Biochemist: The target is a bacterial FeS-binding protein: MSNVRIHLTFPDIESRKPVIYEMGKTYNVITNIRRADMTEKTGWMDLEISGSDVDIDKAIDYLKNKKIMVSPIEGDVIE

The starting nanobody, numbered sequentially along its chain, is: QVQLVESGGGLVQAGGSLRLSCAASRSDILFLRMGWYRQAPGKQRELVADIRITGSANYADSVKGRFTIARDNAKNTAYLQMNSLKPEDTAVYYCNAEESSNPANQLWGQGTQVTVSS

Predicted structure:
Amino acid sequence: MSNVRIHLTFPDIESRKPVIYEMGKTYNVITNIRRADMTEKTGWMDLEISGSDVDIDKAIDYLKNKKIMVSPIEGDVIE
Amino acid sequence: QVQLVESGGGLVQAGGSLRLSCAASRSDILFLRMGWYRQAPGKQRELVADIRITGSANYADSVKGRFTIARDNAKNTAYLQMNSLKPEDTAVYYCNAEESSNPANQLWGQGTQVTVSS
């Protein structure tokens, strides 16, 4: 069981919440929304994803394919 | 366009240590995997070590116990600590990063020479 924290930036208001639900249903991962700020025009969230390395890779690819920007959270160090 | 900037190579005596760094030119891209390959003259390029976005690392058998890979996701930088260096480790070391599972989205650094004298 691996874990990663990522920053998501959403391109439009209509792609939001169902994406995280659909990702969690499609790929065997557990998600935890750490922080979020969602307006009618734009939004962002800090998301924690837990699962196998392969399932996490697939989940992140899914987000990128939905045109969601996936970026690092400042200060995270992984060893 | 994103570039990988490598540093830390050089000349070192056998038994010595070096630390390689590989930083992305953009901080807004998160790589699924970062790592190093190496190529000695007359040999094929071989994987040395890589590290997934989660911190899970993989090492070639020839470097296990001597090399340690780490990454700092916030800085989009990977580090390769090379201890107990041997003349057989002499090669050009190339940083590699994968933005997605699509093989077409791989990036390569320019390479840095590591020379281990006996």

Structural biologist: All structures and binding effects here are model predictions, not experimental findings.

Biochemist: Does R52H reduce the binder's affinity for the target?

Structural biologist: No, predicted affinity increases, and this becomes the working design. In CDR2, Arg52 lies against the target's Asp53 and forms a salt bridge with its Asp57. His52 touches both and hydrogen-bonds to Asp57, although the binder's Ile53 loses touch with target Ile60. A compact polar ring may suit this acidic helix better than a long side chain.

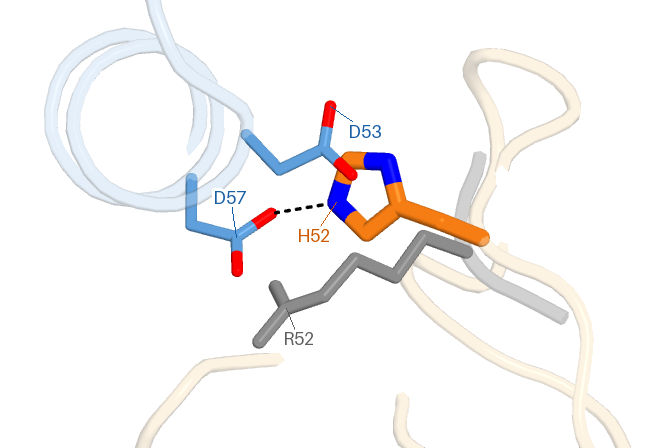
R52H beside target Asp53 and Asp57, with the old side chain gray, the new one orange and target residues blue. Dashes in these pictures mark polar contacts in a single prediction; the description keeps to bonds found in a majority of the models.

Biochemist: Is S56H good or bad for binding?

Structural biologist: Neither, by prediction, so Ser56 stays. Serine and histidine at this CDR2 position both hydrogen-bond to the target's Asp53, which probably makes them equivalent here.

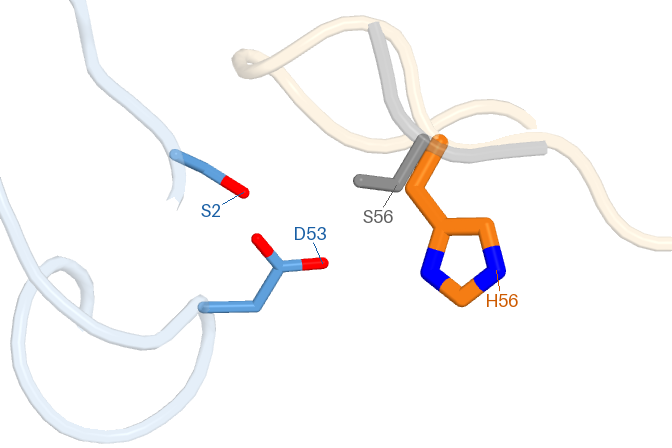
S56H beside target Ser2 and Asp53.

Biochemist: Would you estimate that L30W improves, impairs or maintains binding?

Structural biologist: It likely impairs it, so Leu30 stays in CDR1. Tryptophan keeps leucine's contacts with target Val70, Ser71 and Pro72 and its backbone hydrogen bond to Lys64, and also reaches Ile6. The added contact doesn't explain a loss; perhaps the ring fits this largely hydrophobic patch awkwardly.

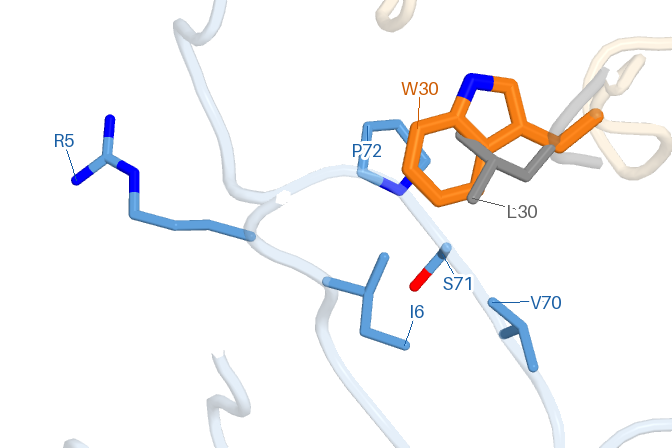
L30W among target Arg5, Ile6, Val70, Ser71 and Pro72.

Biochemist: Does S27K strengthen binding?

Structural biologist: No, computed binding stays about the same, and we keep serine. Either residue at this CDR1 position only grazes the target's Pro72, so the new charge seems to have no partner.

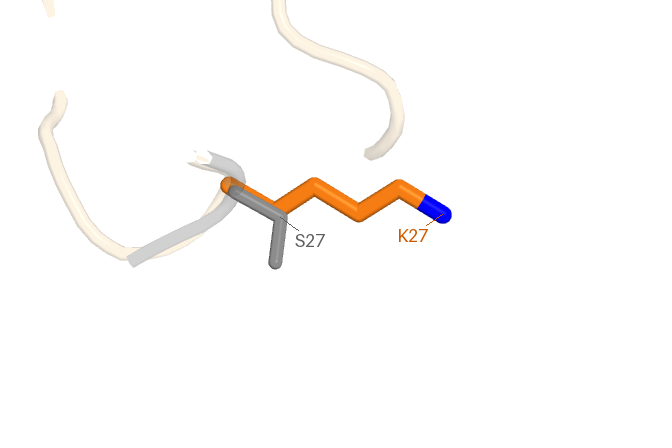
S27K, with no target residue near enough to draw.

Biochemist: Does S101V sacrifice binding strength?

Structural biologist: No, predicted strength is preserved, and the working design is unchanged. Ser101 in CDR3 hydrogen-bonds to target Asp61 through both backbone and side chain. Valine instead rests against Asp57 and Asp61, apparently an even trade.

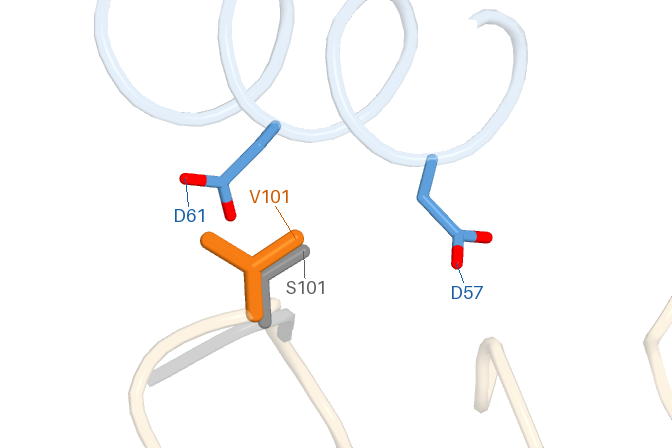
S101V beside target Asp57 and Asp61.

Biochemist: I'm curious whether I29G, R33K and I53L together hold the target more firmly than the working design does.

Structural biologist: No, less firmly in the model, so all are dropped. In CDR1, Gly29 skims the target much as isoleucine does, while Lys33 loses arginine's faint contact with target Asp57. In CDR2, Leu53 keeps target Val4 and adds Ile60. Glycine may loosen the loop, but no single replacement can be blamed.

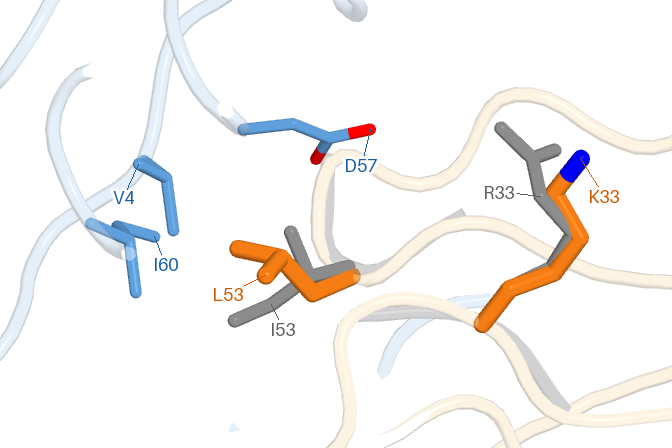
I53L and R33K near target Val4, Asp57 and Ile60.

Biochemist: Does S56L reduce affinity?

Structural biologist: Yes, predicted affinity falls sharply, with no reliable bound structure, so serine stays. Leucine cannot replace serine's hydrogen bond to target Asp53, and a greasy group beside that carboxylate is plausibly costly.

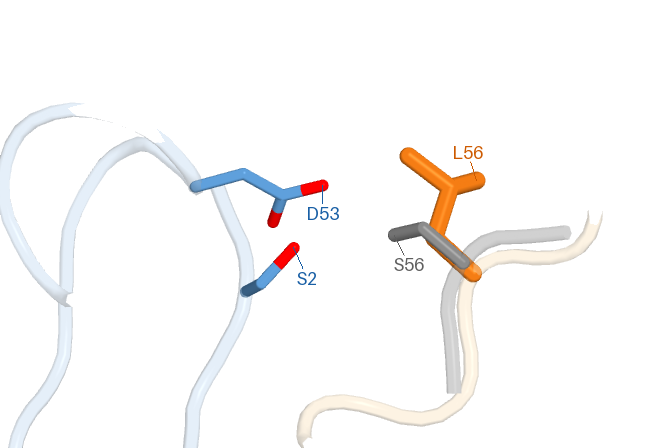
S56L beside target Ser2 and Asp53.

Biochemist: Are I29P, S56H and S100Y together good or bad for binding?

Structural biologist: Good, the model says, and all three enter the working design. Pro29, like isoleucine, just brushes target Pro72. His56 keeps the hydrogen bond to target Asp53, packs against it and adds a bond to Ser2. In CDR3, Ser100 hardly reaches target Asp61, whereas Tyr100 lies against Asp61 and Lys64. S56H alone was neutral, so tyrosine's broad surface or proline's stiffness may help, but neither is isolated.

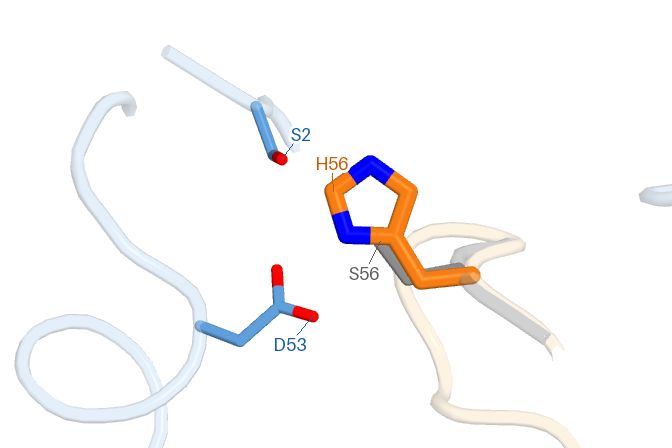
S56H beside target Ser2 and Asp53.

Biochemist: What is your estimate for H56K: improved, impaired or maintained binding?

Structural biologist: Likely impaired, so His56 remains. Lysine loses the hydrogen bonds to target Ser2 and Asp53 and scarcely meets the aspartate. A well-placed hydrogen bond seems to matter more here than an opposite charge.

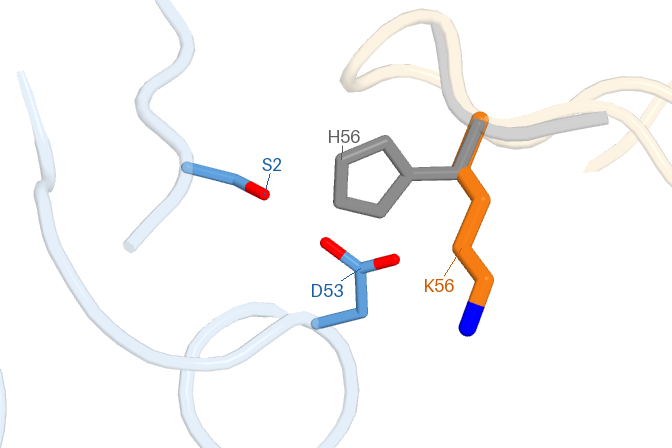
H56K beside target Ser2 and Asp53.

Biochemist: Does I53Y strengthen binding?

Structural biologist: No, modelled binding gets weaker, and we keep Ile53. Tyrosine extends the contact from target Val4 to Ile6. The binder's Asp28 and Leu30 gain backbone hydrogen bonds with target Ser71 and Val70, and its Thr54 reaches Val4, but its His56 loses the bond to Ser2. The larger ring may shift the loops into a poorer overall fit.

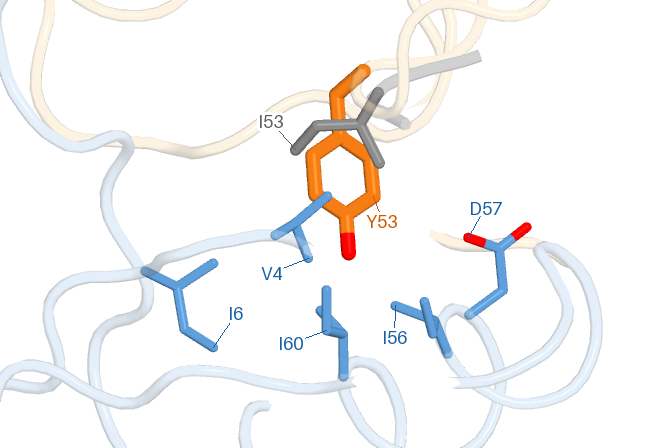
I53Y among target Val4, Ile6, Ile56, Asp57 and Ile60.

Biochemist: Do H52S, E99R and Y100S sacrifice binding strength?

Structural biologist: Yes, a great deal by prediction, and they are discarded. No dependable pose emerges. The serines remove rings that meet target Asp53 and Asp57, and Asp61 and Lys64, respectively. In CDR3, Glu99 has a backbone hydrogen bond to target Lys64, which arginine might repel. Any of these could contribute.

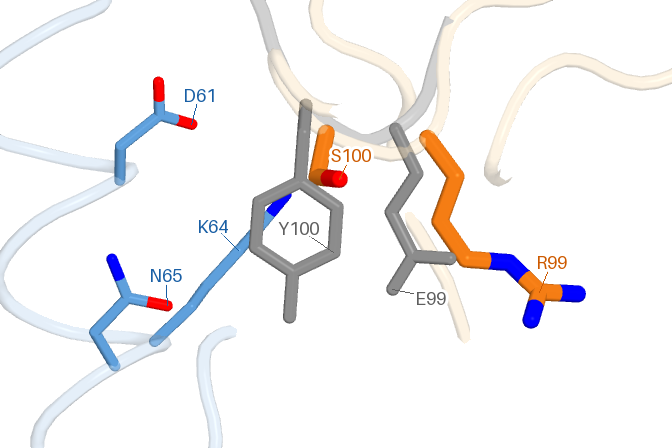
Y100S and E99R overlaid on the earlier design's pose, near target Asp61, Lys64 and Asn65.

Biochemist: Would L32N, H52N and I53S leave the target more firmly bound?

Structural biologist: No, far less firmly by prediction, with no trustworthy pose, so none is kept. Leu32 in CDR1 covers target Asp57 and Ile60, His52 engages Asp53 and Asp57, and Ile53 meets Val4. Small polar replacements probably give up too much packing together.

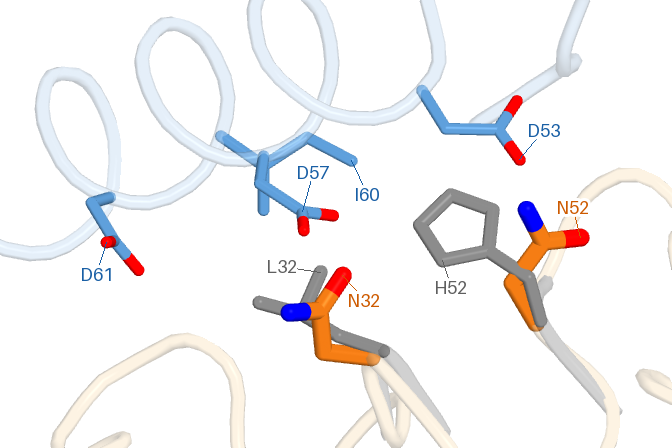
L32N and H52N overlaid on the earlier design's pose, near target Asp53, Asp57, Ile60 and Asp61.

Biochemist: Does I53F reduce affinity?

Structural biologist: Yes, expected affinity drops steeply, and isoleucine stays. The model cannot place this binder with confidence. As with tyrosine, the space by target Val4 seems ill suited to an aromatic ring.

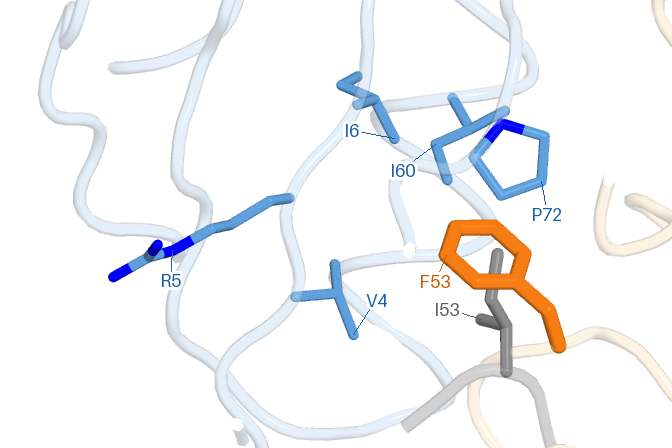
I53F among target Val4, Arg5, Ile6, Ile60 and Pro72.

Biochemist: Good or bad for binding: L32R?

Structural biologist: Good, as computed, and Arg32 joins the working design. It gives up leucine's contact with target Ile60 but forms salt bridges with Asp57 and Asp61. The binder's Tyr100 now reaches Ile60 and hydrogen-bonds to Asp57. Matching the helix's negative charge apparently outweighs losing the binder's Arg33 salt bridge to Asp57 and the backbone bonds from its Leu30 and Glu99 to Lys64.

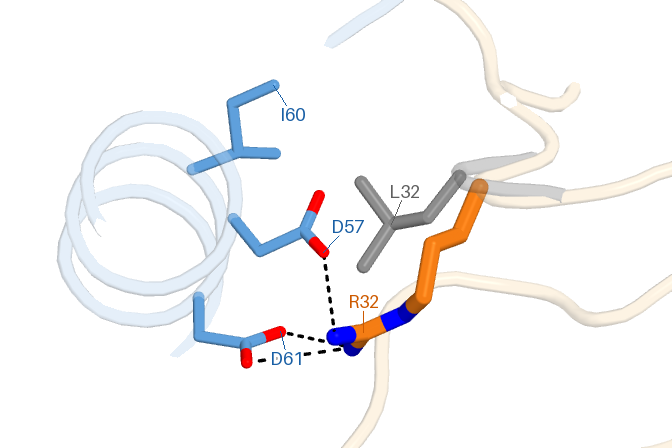
L32R beside target Asp57, Ile60 and Asp61.

Biochemist: Should R32K improve, impair or maintain binding?

Structural biologist: It likely maintains it, so we stay with arginine. Lysine still lies against target Asp57 but lacks the salt bridges, while the binder's framework residues Arg71 and Asn73 gain backbone hydrogen bonds to target Ile78 and Asp76. Those may compensate, or a nearby positive charge may be enough.

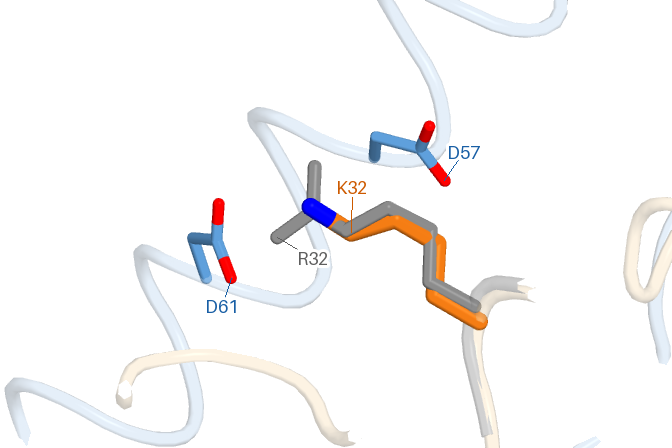
R32K beside target Asp57 and Asp61.

Biochemist: Does L30Y strengthen binding?

Structural biologist: No, predicted binding is much weaker, so Leu30 remains. Leucine now touches target Ile6, Ile60, Val70, Ser71 and Pro72. Tyrosine keeps all but Ile60, and the binder's Thr54 gains target Ile56. That small change hardly explains so large a drop, though tryptophan's result also suggests this patch disfavors bulky rings.

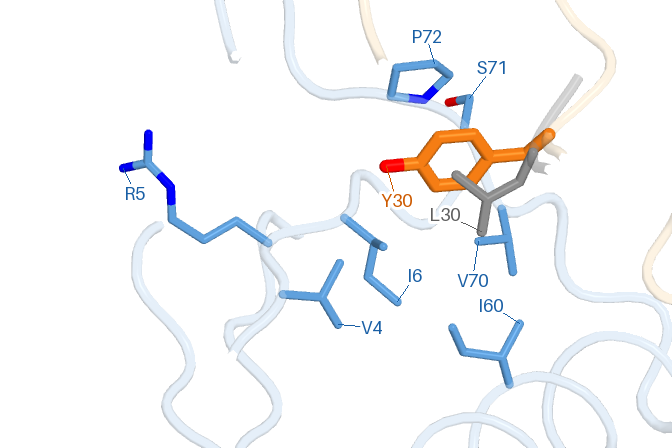
L30Y among target Val4, Ile6, Ile60, Val70, Ser71 and Pro72.

Biochemist: Do D28Y, R32L and Y100R sacrifice strength?

Structural biologist: Yes, heavily in the model, which finds no convincing pose, so they are set aside. Asp28 in CDR1 only skirts target Val70 through Pro72. Leucine removes Arg32's salt bridges, and arginine replaces the Tyr100 ring lying across target Asp57, Ile60 and Lys64. Leu32 was tolerated earlier, so that reversal probably isn't the whole cause.

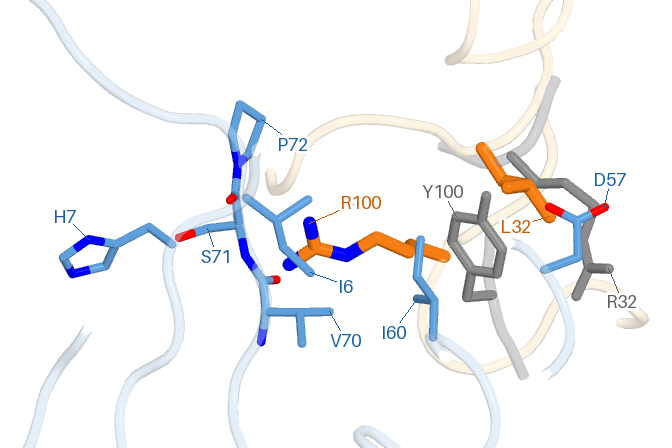
Y100R and R32L overlaid on the earlier design's pose, with target residues including Asp57, Ile60 and Val70.

Biochemist: And do S27A, L30V and Y100N leave the target more firmly bound?

Structural biologist: No, predicted binding is far weaker and the pose uncertain, so they are not adopted. Ser27 is peripheral, but valine shortens Leu30's reach into the target's hydrophobic patch, and asparagine removes Tyr100's broad contact with the helix. Lost packing is a plausible cause, though the effects can't be separated.

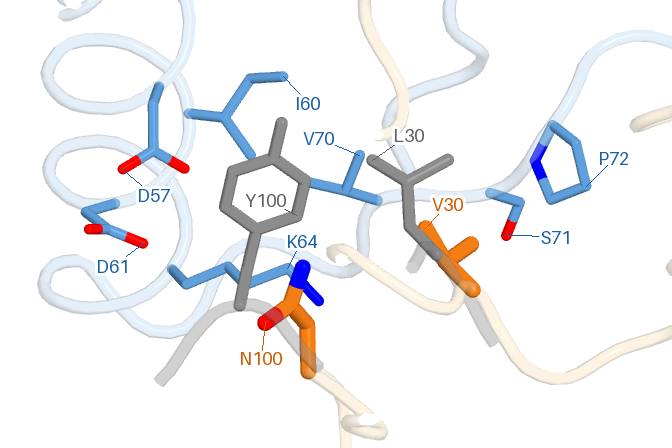
L30V and Y100N near target Asp57, Ile60, Asp61, Lys64, Val70 and Pro72.

Biochemist: Which design is best overall?

Structural biologist: The one carrying I29P, L32R, R52H, S56H and S100Y, predicted to bind far better than the start and with a confidently modelled interface: QVQLVESGGGLVQAGGSLRLSCAASRSDPLFRRMGWYRQAPGKQRELVADIHITGHANYADSVKGRFTIARDNAKNTAYLQMNSLKPEDTAVYYCNAEEYSNPANQLWGQGTQVTVSS

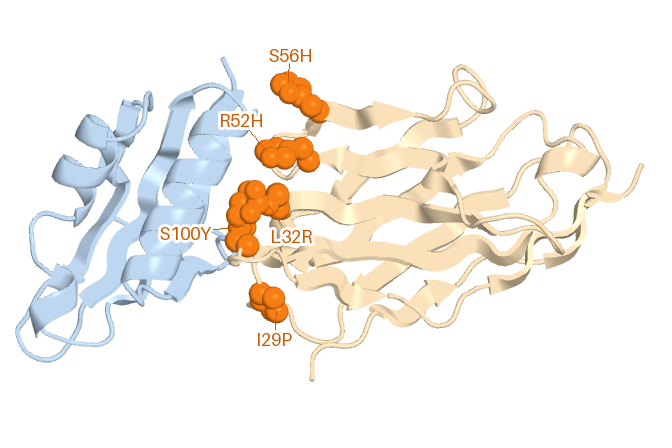
The final complex, with the target pale blue, the binder pale orange and side chains changed from the start as orange spheres.

Biochemist: What does this target want from a binder?

Structural biologist: The predictions favor polar partners for its acidic helix: arginine or lysine at binder position 32 near Asp57 and Asp61, histidine at 52 for Asp57, and hydrogen bonds to Asp53 from Thr54 and from histidine or serine at 56. Tyrosine at 100 spans the target's Asp57, Ile60 and Lys64, though it was never changed alone.

For the hydrophobic surface, they favor medium aliphatic side chains: binder Leu30 against Ile6, Ile60, Val70 and Pro72, and binder Ile53 against Val4. Binder positions 27 and 101 tolerate the replacements tried. The predictions argue against aromatic rings at 30 or 53, leucine or lysine at 56, and shrinking several contact residues at once.